Refining a minibinder against Arp2/3 complex subunit 5

The target is subunit 5 of the actin-related protein 2/3 complex, which nucleates branched actin filaments. This version comes from Saprolegniaceae, and its site is a mostly helical surface mixing hydrophobic and polar side chains.

Target sequence: MSEEADVRARATRVQQLTMQKKFVEAVAASLENPPVNATSDNIKNANAQTVFAALQACSKADVSNVVQALTPELEDVLMKYLYRGLSIPQNNALLLEWHGHLVTKAGNGCIVRALTDRKLV

Starting binder: SRMLREVLKVVMPDVPEENIKALAKVLKKRGHSGQDLYKAVMEESTDEEIRKRAEEVYEKYADLDNQ

Predicted starting complex, target first:
């Protein structure tokens, strides 16, 4: 119902899927229905942390499998989260690895759409 | 290389320089060029300011790459 409640429910579902080693489902679930209408940065940051935790749980072998399973809509959402994380002035090898795999599948158009679309994660 | 970083700066102005440099390295390793990213901007963006800035980068660096 509320975006805050939805973000909390998603965090629980993603954690459960990760514990079951269902990484494709965990990452896909983390990317569905992002809180684009939230006015609070805390709510948006909470969902970003859920996404990043799912990405971190993946081994390098899992990254390619997960990316290949994403729909085009979820590819664009993932790219938005990668750039949200990369806006922080720190090195992040995890985000860069996922970015490389994602752009190889989705193309440079995904980068541009993620950065110019007004629905902000 | 330089064109790739500069086009990335057009589309992601809030990303720190060290992260843009790392992104450019990843994209270059996977076979993507500044021209490829420029082309994607012109194909996907309807934002005239983004397109204009990308064109300025392309014109500046395309002559260097074509020589």
């Amino acid at each position: 119902m509320s975006e805050e409640a939805d973000v909390r429910a998603r965090a629980t579902r993603v954690q459960q899927l990760t514990m079951q080693k269902k990484f494709v489902e965990a990452v896909a679930a983390s990317l569905e229905n992002p809180p684009v209408n939230a006015t609070s940065d805390n709510i948006k940051n909470a969902n970003a942390q859920t996404v990043f935790a799912a990405l971190q749980a993946c081994s390098k072998a899992d990254v390619s499998n997960v990316v290949q399973a994403l729909t085009p809509e979820l590819e664009d959402v993932l790219m938005k989260y990668l750039y949200r994380g990369l806006s922080i002035p720190q090195n992040n090898a995890l985000l860069l690895e996922w970015h490389g795999h994602l752009v190889t599948k989705a193309g440079n158009g995904c980068i541009v759409r993620a950065l110019t679309d007004r629905k902000l994660v | 290389s330089r064109m790739l970083r500069e086009v990335l700066k057009v589309v992601m102005p809030d990303v720190p320089e060290e992260n843009i440099k790392a992104l450019a390295k990843v994209l270059k390793k996977r076979g993507h060029s500044g021209q490829d990213l420029y082309k994607a901007v012109m194909e996907e963006s309807t934002d005239e300011e983004i397109r204009k800035r990308a064109e300025e980068v392309y014109e500046k660096y395309a002559d260097l790459d074509n020589q």

The binder has 67 residues, so every residue below numbered above 80 belongs to the target, whose site includes Tyr83, Leu86, His99, Ile111 and Leu115. All structures and outcomes here are computed predictions, not measurements. Each step makes replacements in the current lead, initially the starting binder, and is judged against it.

Problem. Met12 to Ile alters a loop residue resting on target Tyr83 and Leu115. It comes with His32 to Leu, where histidine grazes Val103 and Asn108, and Val57 to Ala, outside the interface. What is the expected effect on binding?

Solution. Essentially none is expected, and the starting binder stays. Ile12 keeps both partners, suggesting that another sizeable hydrophobic side chain can serve here. Leu32 brushes Asn108 and Ile111.

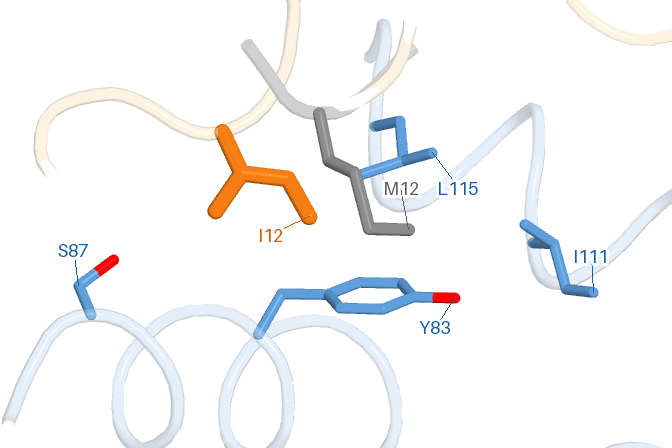
Met12 to Ile, with the old side chain gray, the new one orange, and target Tyr83, Ser87, Ile111 and Leu115 blue. Only one of the repeated predictions is pictured each time, with dashes for its possible hydrogen bonds; the text counts only contacts that most of the models share.

Problem. Take Met12 to Val, Pro16 to Met and Asn19 to Met. Met12 touches target Tyr83 and Leu115, Pro16 touches Ser87 and Pro89, and Asn19 hydrogen-bonds to the backbone of Leu86 and Ile88. Should binding stay intact or change?

Solution. It is predicted to change for the worse, with no reliable placement of the binder. Methionine cannot reproduce asparagine's hydrogen bonds, which is one possible cause.

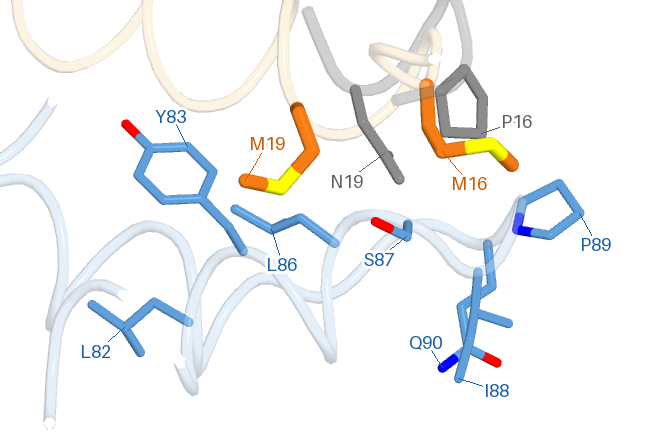
Asn19 to Met and Pro16 to Met, overlaid on the earlier pose near target Leu86, Ser87, Ile88 and Pro89.

Problem. Binder Asp14 grazes target Ser87, Pro16 meets Ser87 and Pro89, and Leu27 in helix 2 lies against His99, Val103 and Ile111. Do Asp14 to Ile, Pro16 to Trp and Leu27 to Glu hurt binding?

Solution. Yes, predicted binding suffers, and the pose is uncertain. Burying a charge beside Val103 and Ile111 may be costly, though the loop replacements could contribute.

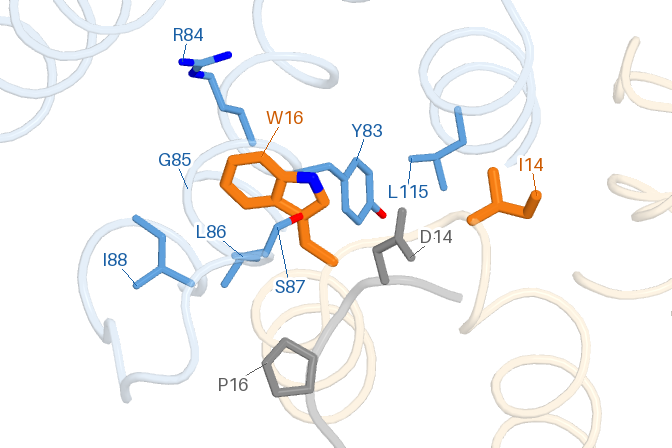
Pro16 to Trp and Asp14 to Ile, overlaid on the earlier pose near target Tyr83, Leu86 and Ser87.

Problem. Along helix 2, Leu23 touches target Leu96 and His99, Leu27 touches His99, Val103 and Ile111, and Arg30 hydrogen-bonds to Gly100 and Thr104. Are Leu23 to Lys, Leu27 to Tyr and Arg30 to Lys harmful or helpful?

Solution. Together they are predicted to be harmful, and no dependable pose emerges. Lysine may suit the hydrophobic seat of Leu23 poorly, but this step cannot separate the replacements.

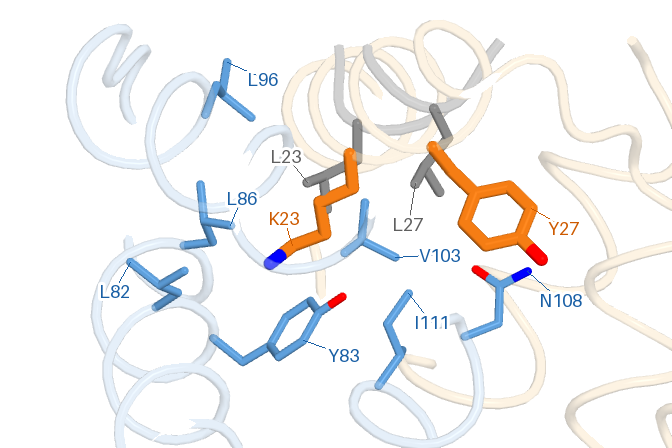
Leu27 to Tyr and Leu23 to Lys, overlaid on the earlier pose near target Tyr83, Leu96, Val103 and Ile111.

Problem. Now Leu27 to Tyr, facing target His99, Val103 and Ile111, is paired with Ile50 to Gln in helix 4, where isoleucine skims Thr116. Does this tend to improve or spoil binding?

Solution. It greatly improves predicted binding, and both replacements enter the current lead. Tyr27 keeps leucine's partners and adds a hydrogen bond to His99, while binder Asp14 gains hydrogen bonds to Tyr83. Gln50 only brushes Val112 and Thr116, so tyrosine, offering both a ring and a hydroxyl, is the likelier contributor, although it is not tested alone.

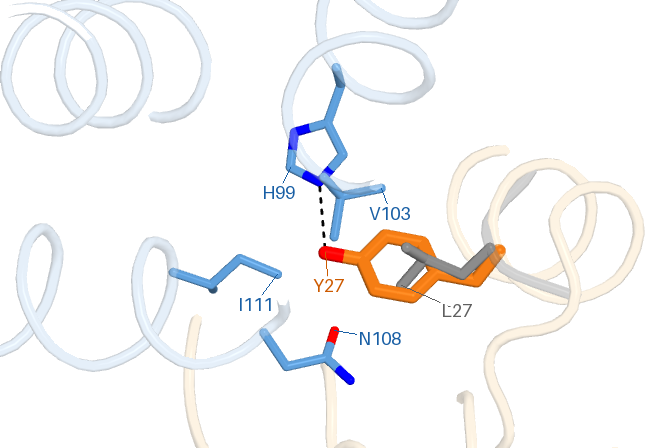
Leu27 to Tyr among target His99, Val103, Asn108 and Ile111.

Problem. Loop residue Val15 rests on target Tyr83 and Leu86, while Asp65 has no lasting contact. How do Val15 to Ile and Asp65 to Glu change binding?

Solution. They erode modelled binding. Ile15 keeps the same partners, but binder Asp14, Tyr27 and Arg30 each lose hydrogen bonding. The extra bulk may nudge the binder out of alignment.

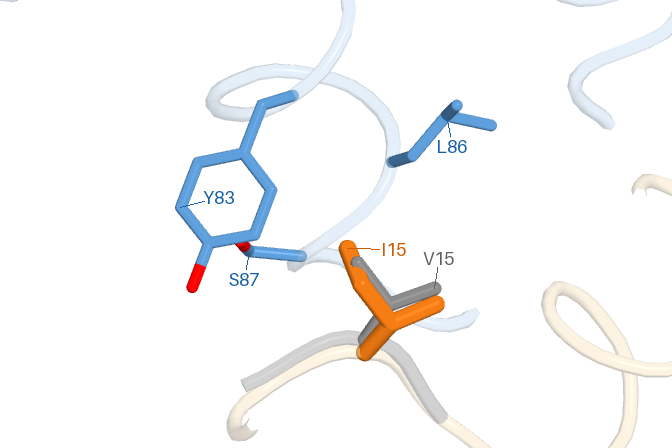
Val15 to Ile beside target Tyr83, Leu86 and Ser87.

Problem. Met12 sits against target Tyr83 and Leu115, and Asn19 bonds to the backbone of Leu86 and Ile88. What should we expect from Met12 to Val with Asn19 to Leu?

Solution. Binding is expected to diminish sharply, with no trustworthy pose. Valine may be too short, and leucine's side chain cannot hydrogen-bond. As in the second step, either position could be responsible.

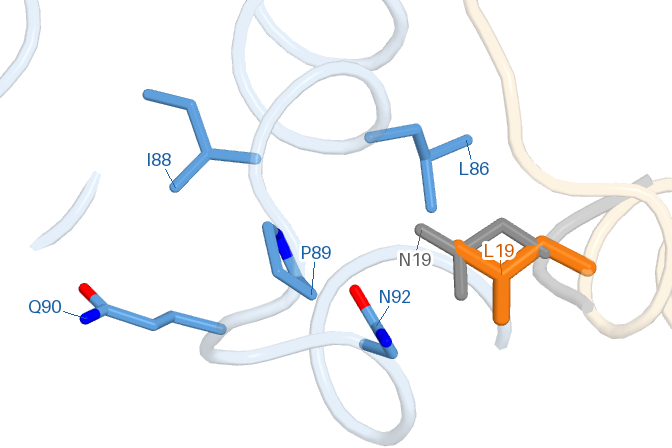
Asn19 to Leu near target Leu86, Ile88 and Asn92.

Problem. Consider Met12 to Ile, against target Tyr83 and Leu115, with Thr46 to Lys, in a loop grazing Thr116, and Asp65 to Glu, off the interface. Is binding left intact or changed?

Solution. The prediction changes much for the worse, leaving no reliable contacts to explain why. Ile12 is tolerated in the first step, so suspicion leans toward Lys46 or Glu65.

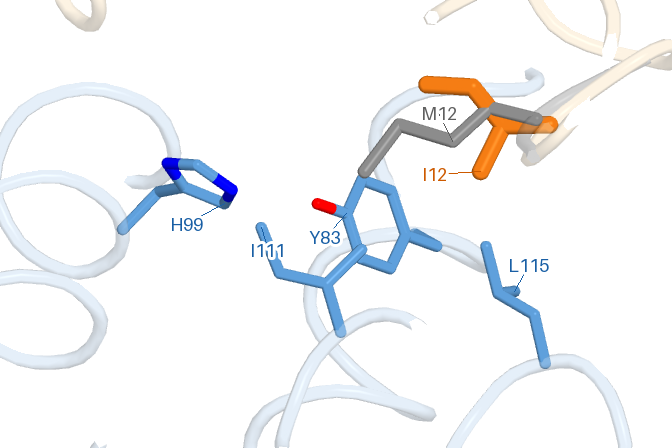
Met12 to Ile near target Tyr83, His99, Ile111 and Leu115.

Problem. Pro16 lies on target Ser87 and Pro89, and Glu44 in helix 3 lies on Gly109 and Val112. Do Pro16 to Leu and Glu44 to Gln hurt binding?

Solution. Yes, badly, according to the prediction. Leu16 adds contact with Ile88 and a backbone hydrogen bond to Leu86, but binder Asn19 loses its bond to Ile88, and Gln44 keeps only Val112. A rearranged loop or the lost charge might outweigh the additions.

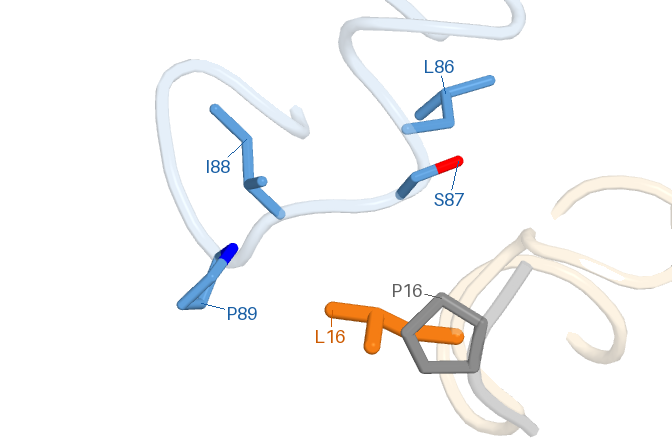
Pro16 to Leu beside target Leu86, Ser87, Ile88 and Pro89.

Problem. In helix 3, Leu37 touches target Asn108, and Glu44 touches Gly109 and Val112. Are Leu37 to His and Glu44 to Phe harmful or helpful to the complex?

Solution. They are computed to be very harmful, and the binder cannot be placed with confidence. The two rings may fit poorly against this target helix.

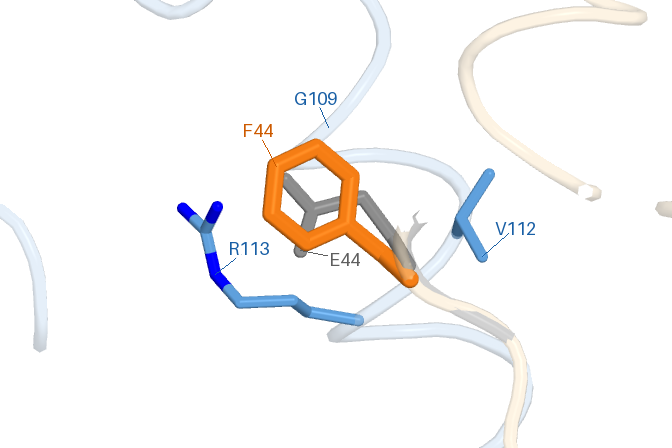
Glu44 to Phe, overlaid on the earlier pose near target Gly109, Val112 and Arg113.

Problem. Asp14 to Glu and Glu44 to Asp both preserve charge. Asp14 hydrogen-bonds to target Tyr83 through backbone and side chain, while Glu44 meets Gly109 and Val112. Does the pair improve or spoil binding?

Solution. It severely spoils predicted binding. Glu14 keeps only the backbone bond, Asp44 touches only Val112, and binder Tyr27 loses its bond to His99. Side-chain length seems to matter at one or both positions.

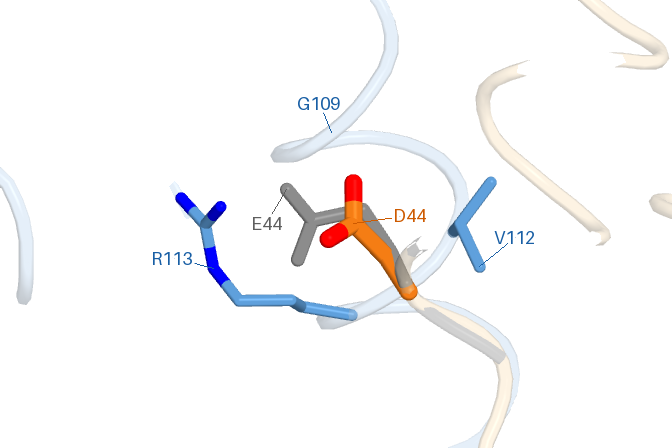
Glu44 to Asp beside target Gly109, Val112 and Arg113.

Problem. Val11 in helix 1 contacts target Leu115, and loop residue His32 contacts Val103. How do Val11 to Leu and His32 to Leu change binding?

Solution. They boost modelled binding, and both are carried forward. Leu11 stays on Leu115, while Leu32 settles against Asn108 and Ile111. The binder shifts, so that target Tyr83 trades its contacts with Asp14 and Val15 for packing with Leu23 and a hydrogen bond with Tyr27. Better hydrophobic fit is plausible, but neither leucine can take sole credit.

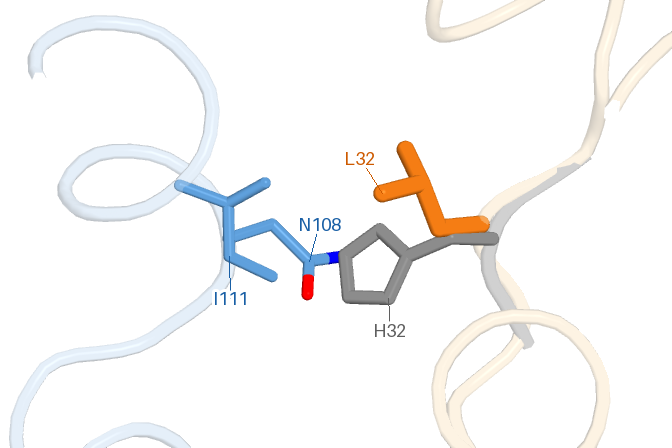
His32 to Leu near target Asn108 and Ile111, with the old binder overlaid on the new pose.

Problem. Val26 skims target His99 and Val103. Tyr27 hydrogen-bonds to Tyr83 and His99 and presses against His99 and Ile111. What effect is expected from Val26 to Leu with Tyr27 to Ile?

Solution. Binding is expected to diminish. Leu26 reaches Leu96, but Ile27 retains only Ile111. Losing tyrosine's hydrogen bonds is a likely cost.

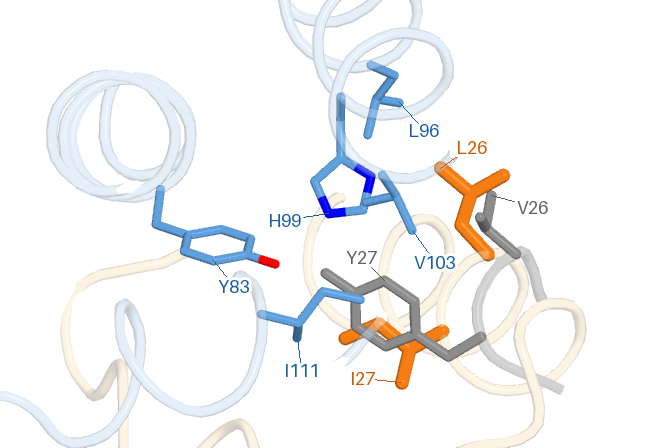
Tyr27 to Ile and Val26 to Leu among target Tyr83, Leu96, His99 and Ile111.

Problem. Met12 still touches target Tyr83 and Leu115. In helix 3, Leu37 now grazes Val112, and Lys39 has no steady partner. Should Met12 to Ile, Leu37 to Val and Lys39 to Arg leave binding intact or change it?

Solution. They change predicted binding for the better, and all three join the current lead. Ile12 keeps both partners, Val37 brushes Leu115, and Arg39 stays unengaged. Elsewhere, binder Leu8 reaches Leu115, Glu44 meets Thr116, and the Arg30 backbone bonds to Asn108. The benefit may be indirect, through slightly altered seating.

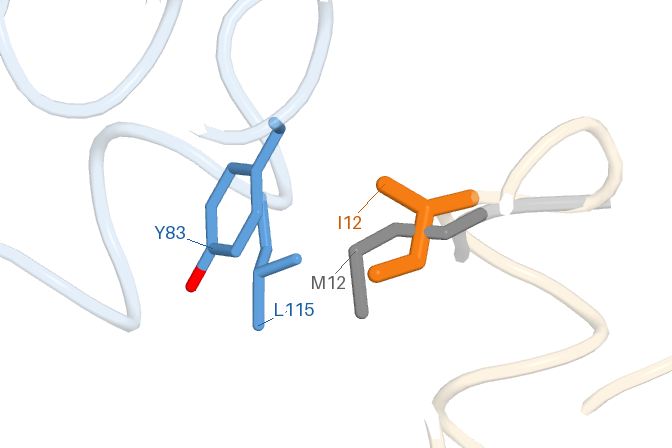
Met12 to Ile against target Tyr83 and Leu115.

Problem. Ile12 lies on target Tyr83 and Leu115, and Val37 lightly touches Leu115. Do Ile12 to Glu and Val37 to Phe hurt binding?

Solution. Yes, computed binding weakens. Glu12 keeps the same neighbours and Phe37 reaches Ile111 and Leu115, but binder Leu8 and Leu32 lose hydrophobic contacts. A charge on this greasy patch, or crowding by the ring, could explain it.

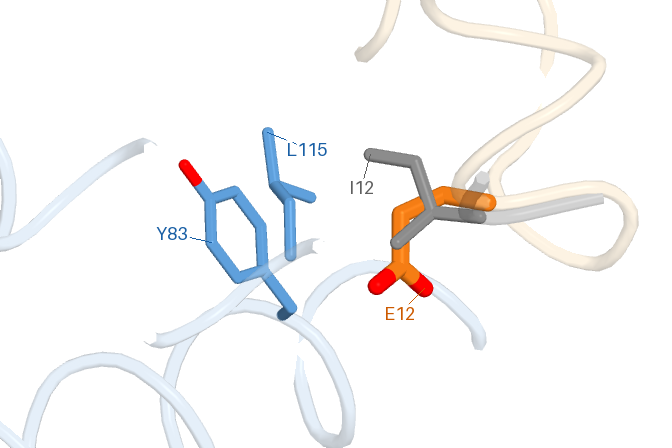
Ile12 to Glu against target Tyr83 and Leu115.

Problem. Val15 contacts target Leu86 and Ser87, Val41 in helix 3 grazes Thr116, and Thr46 hydrogen-bonds to Arg118. Are Val15 to Gln, Val41 to Asp and Thr46 to Gln harmful or helpful?

Solution. They are predicted to be harmful. Gln15 adds a bond to the Tyr83 backbone, Asp41 remains peripheral, and Gln46 touches Arg118 without bonding to it. That lost bond, or polar groups in place of the two valines, may be responsible.

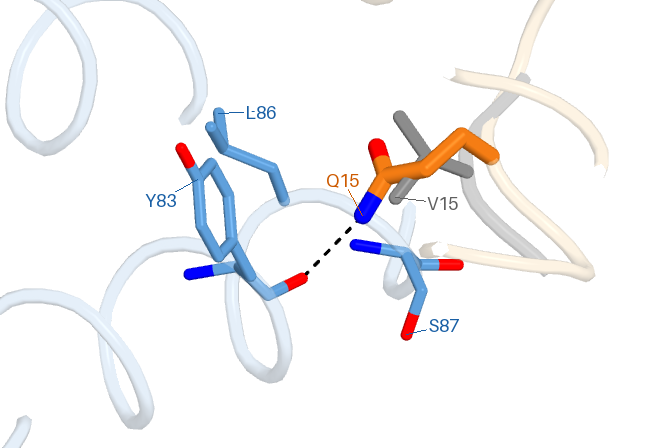
Val15 to Gln beside target Tyr83, Leu86 and Ser87.

Problem. Asp14 now only skims target Ser87, on which Pro16 rests. Do Asp14 to Thr and Pro16 to Gln tend to improve or spoil binding?

Solution. They seem to do neither in the prediction, so the current lead stands. Thr14 hydrogen-bonds to Ser87, while Gln16 touches Pro89 and forms a backbone bond with Leu86. Such bonds may merely replace ones made with water.

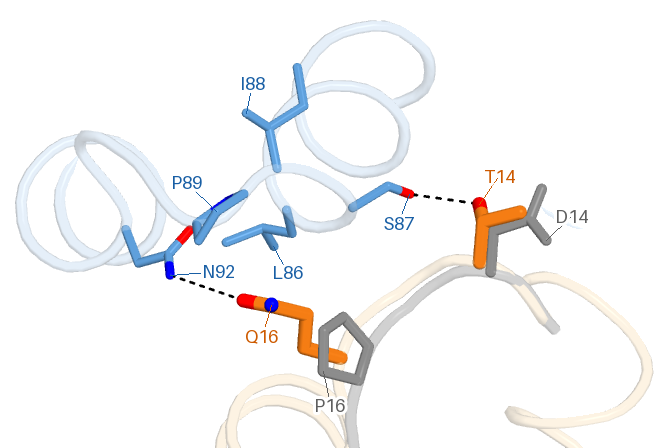
Pro16 to Gln and Asp14 to Thr near target Leu86, Ser87 and Pro89.

Problem. Ile12 contacts target Tyr83 and Leu115, Pro16 contacts Ser87, and Leu32 contacts Asn108 and Ile111. How do Ile12 to Leu, Pro16 to Glu and Leu32 to Phe change binding?

Solution. They leave modelled binding about as is and are not kept. Leu12 holds the same partners, Glu16 brushes Leu86 and Pro89, and Phe32 adds Val112. Positions 12 and 32 remain hydrophobic, and gains and losses elsewhere may cancel.

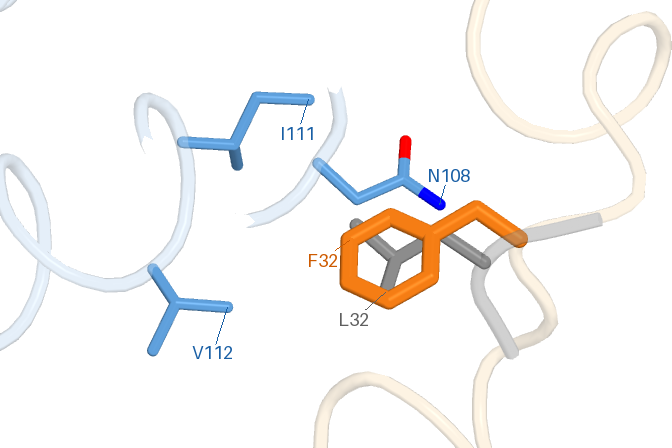
Leu32 to Phe beside target Asn108, Ile111 and Val112.

Problem. Leu11 rests against target Leu115, and Glu44 against Thr116. What is the expected effect of Leu11 to Glu with Glu44 to Pro?

Solution. Binding is expected to fall steeply. Glu11 scarcely reaches Leu115, Pro44 has no lasting contact, and the binder shifts, losing the bond from Tyr27 to target His99. A charge probably suits Leu115 poorly, and proline may distort helix 3.

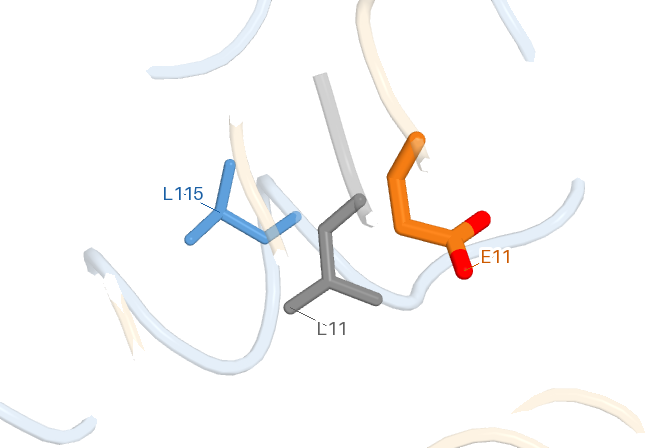
Leu11 to Glu beside target Leu115.

The best design carries Val11 to Leu, Met12 to Ile, Leu27 to Tyr, His32 to Leu, Leu37 to Val, Lys39 to Arg and Ile50 to Gln. Its interface is confidently modelled, and its predicted binding is far better than that of the starting binder.

Final binder: SRMLREVLKVLIPDVPEENIKALAKVYKKRGLSGQDVYRAVMEESTDEEQRKRAEEVYEKYADLDNQ

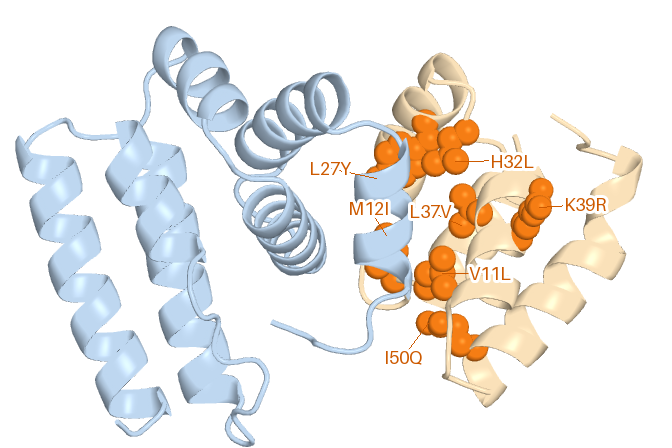
The whole final complex, with the target pale blue, the binder pale orange, and side chains that differ from the start as orange spheres.

Against this target, the predictions favor hydrophobic packing supported by well-placed hydrogen bonds. Binder Leu8, Leu11 and Ile12 cover target Leu115, with methionine or leucine apparently also acceptable at position 12. Val15 and Leu23 cover target Leu86, and a hydrophobic residue at position 32 meets Asn108 and Ile111. Tyrosine is favored at position 27, where it packs against target His99 and Ile111 and bonds to Tyr83 and His99. The other polar anchors are Asn19 with target Leu86 and Asn92, Arg30 with Asn108, and Thr46 with Arg118.

The predictions also favor keeping Glu44, since every variant replacing it fares much worse, although its contacts do not fully explain why. They argue against charges at binder positions 11, 12, 23 and 27, valine at 12, and hydrophobic replacements for Asn19, while extra contacts from the loop at positions 14 to 16 do not reliably help. Because replacements always come in groups here, each preference is an inference from those combinations.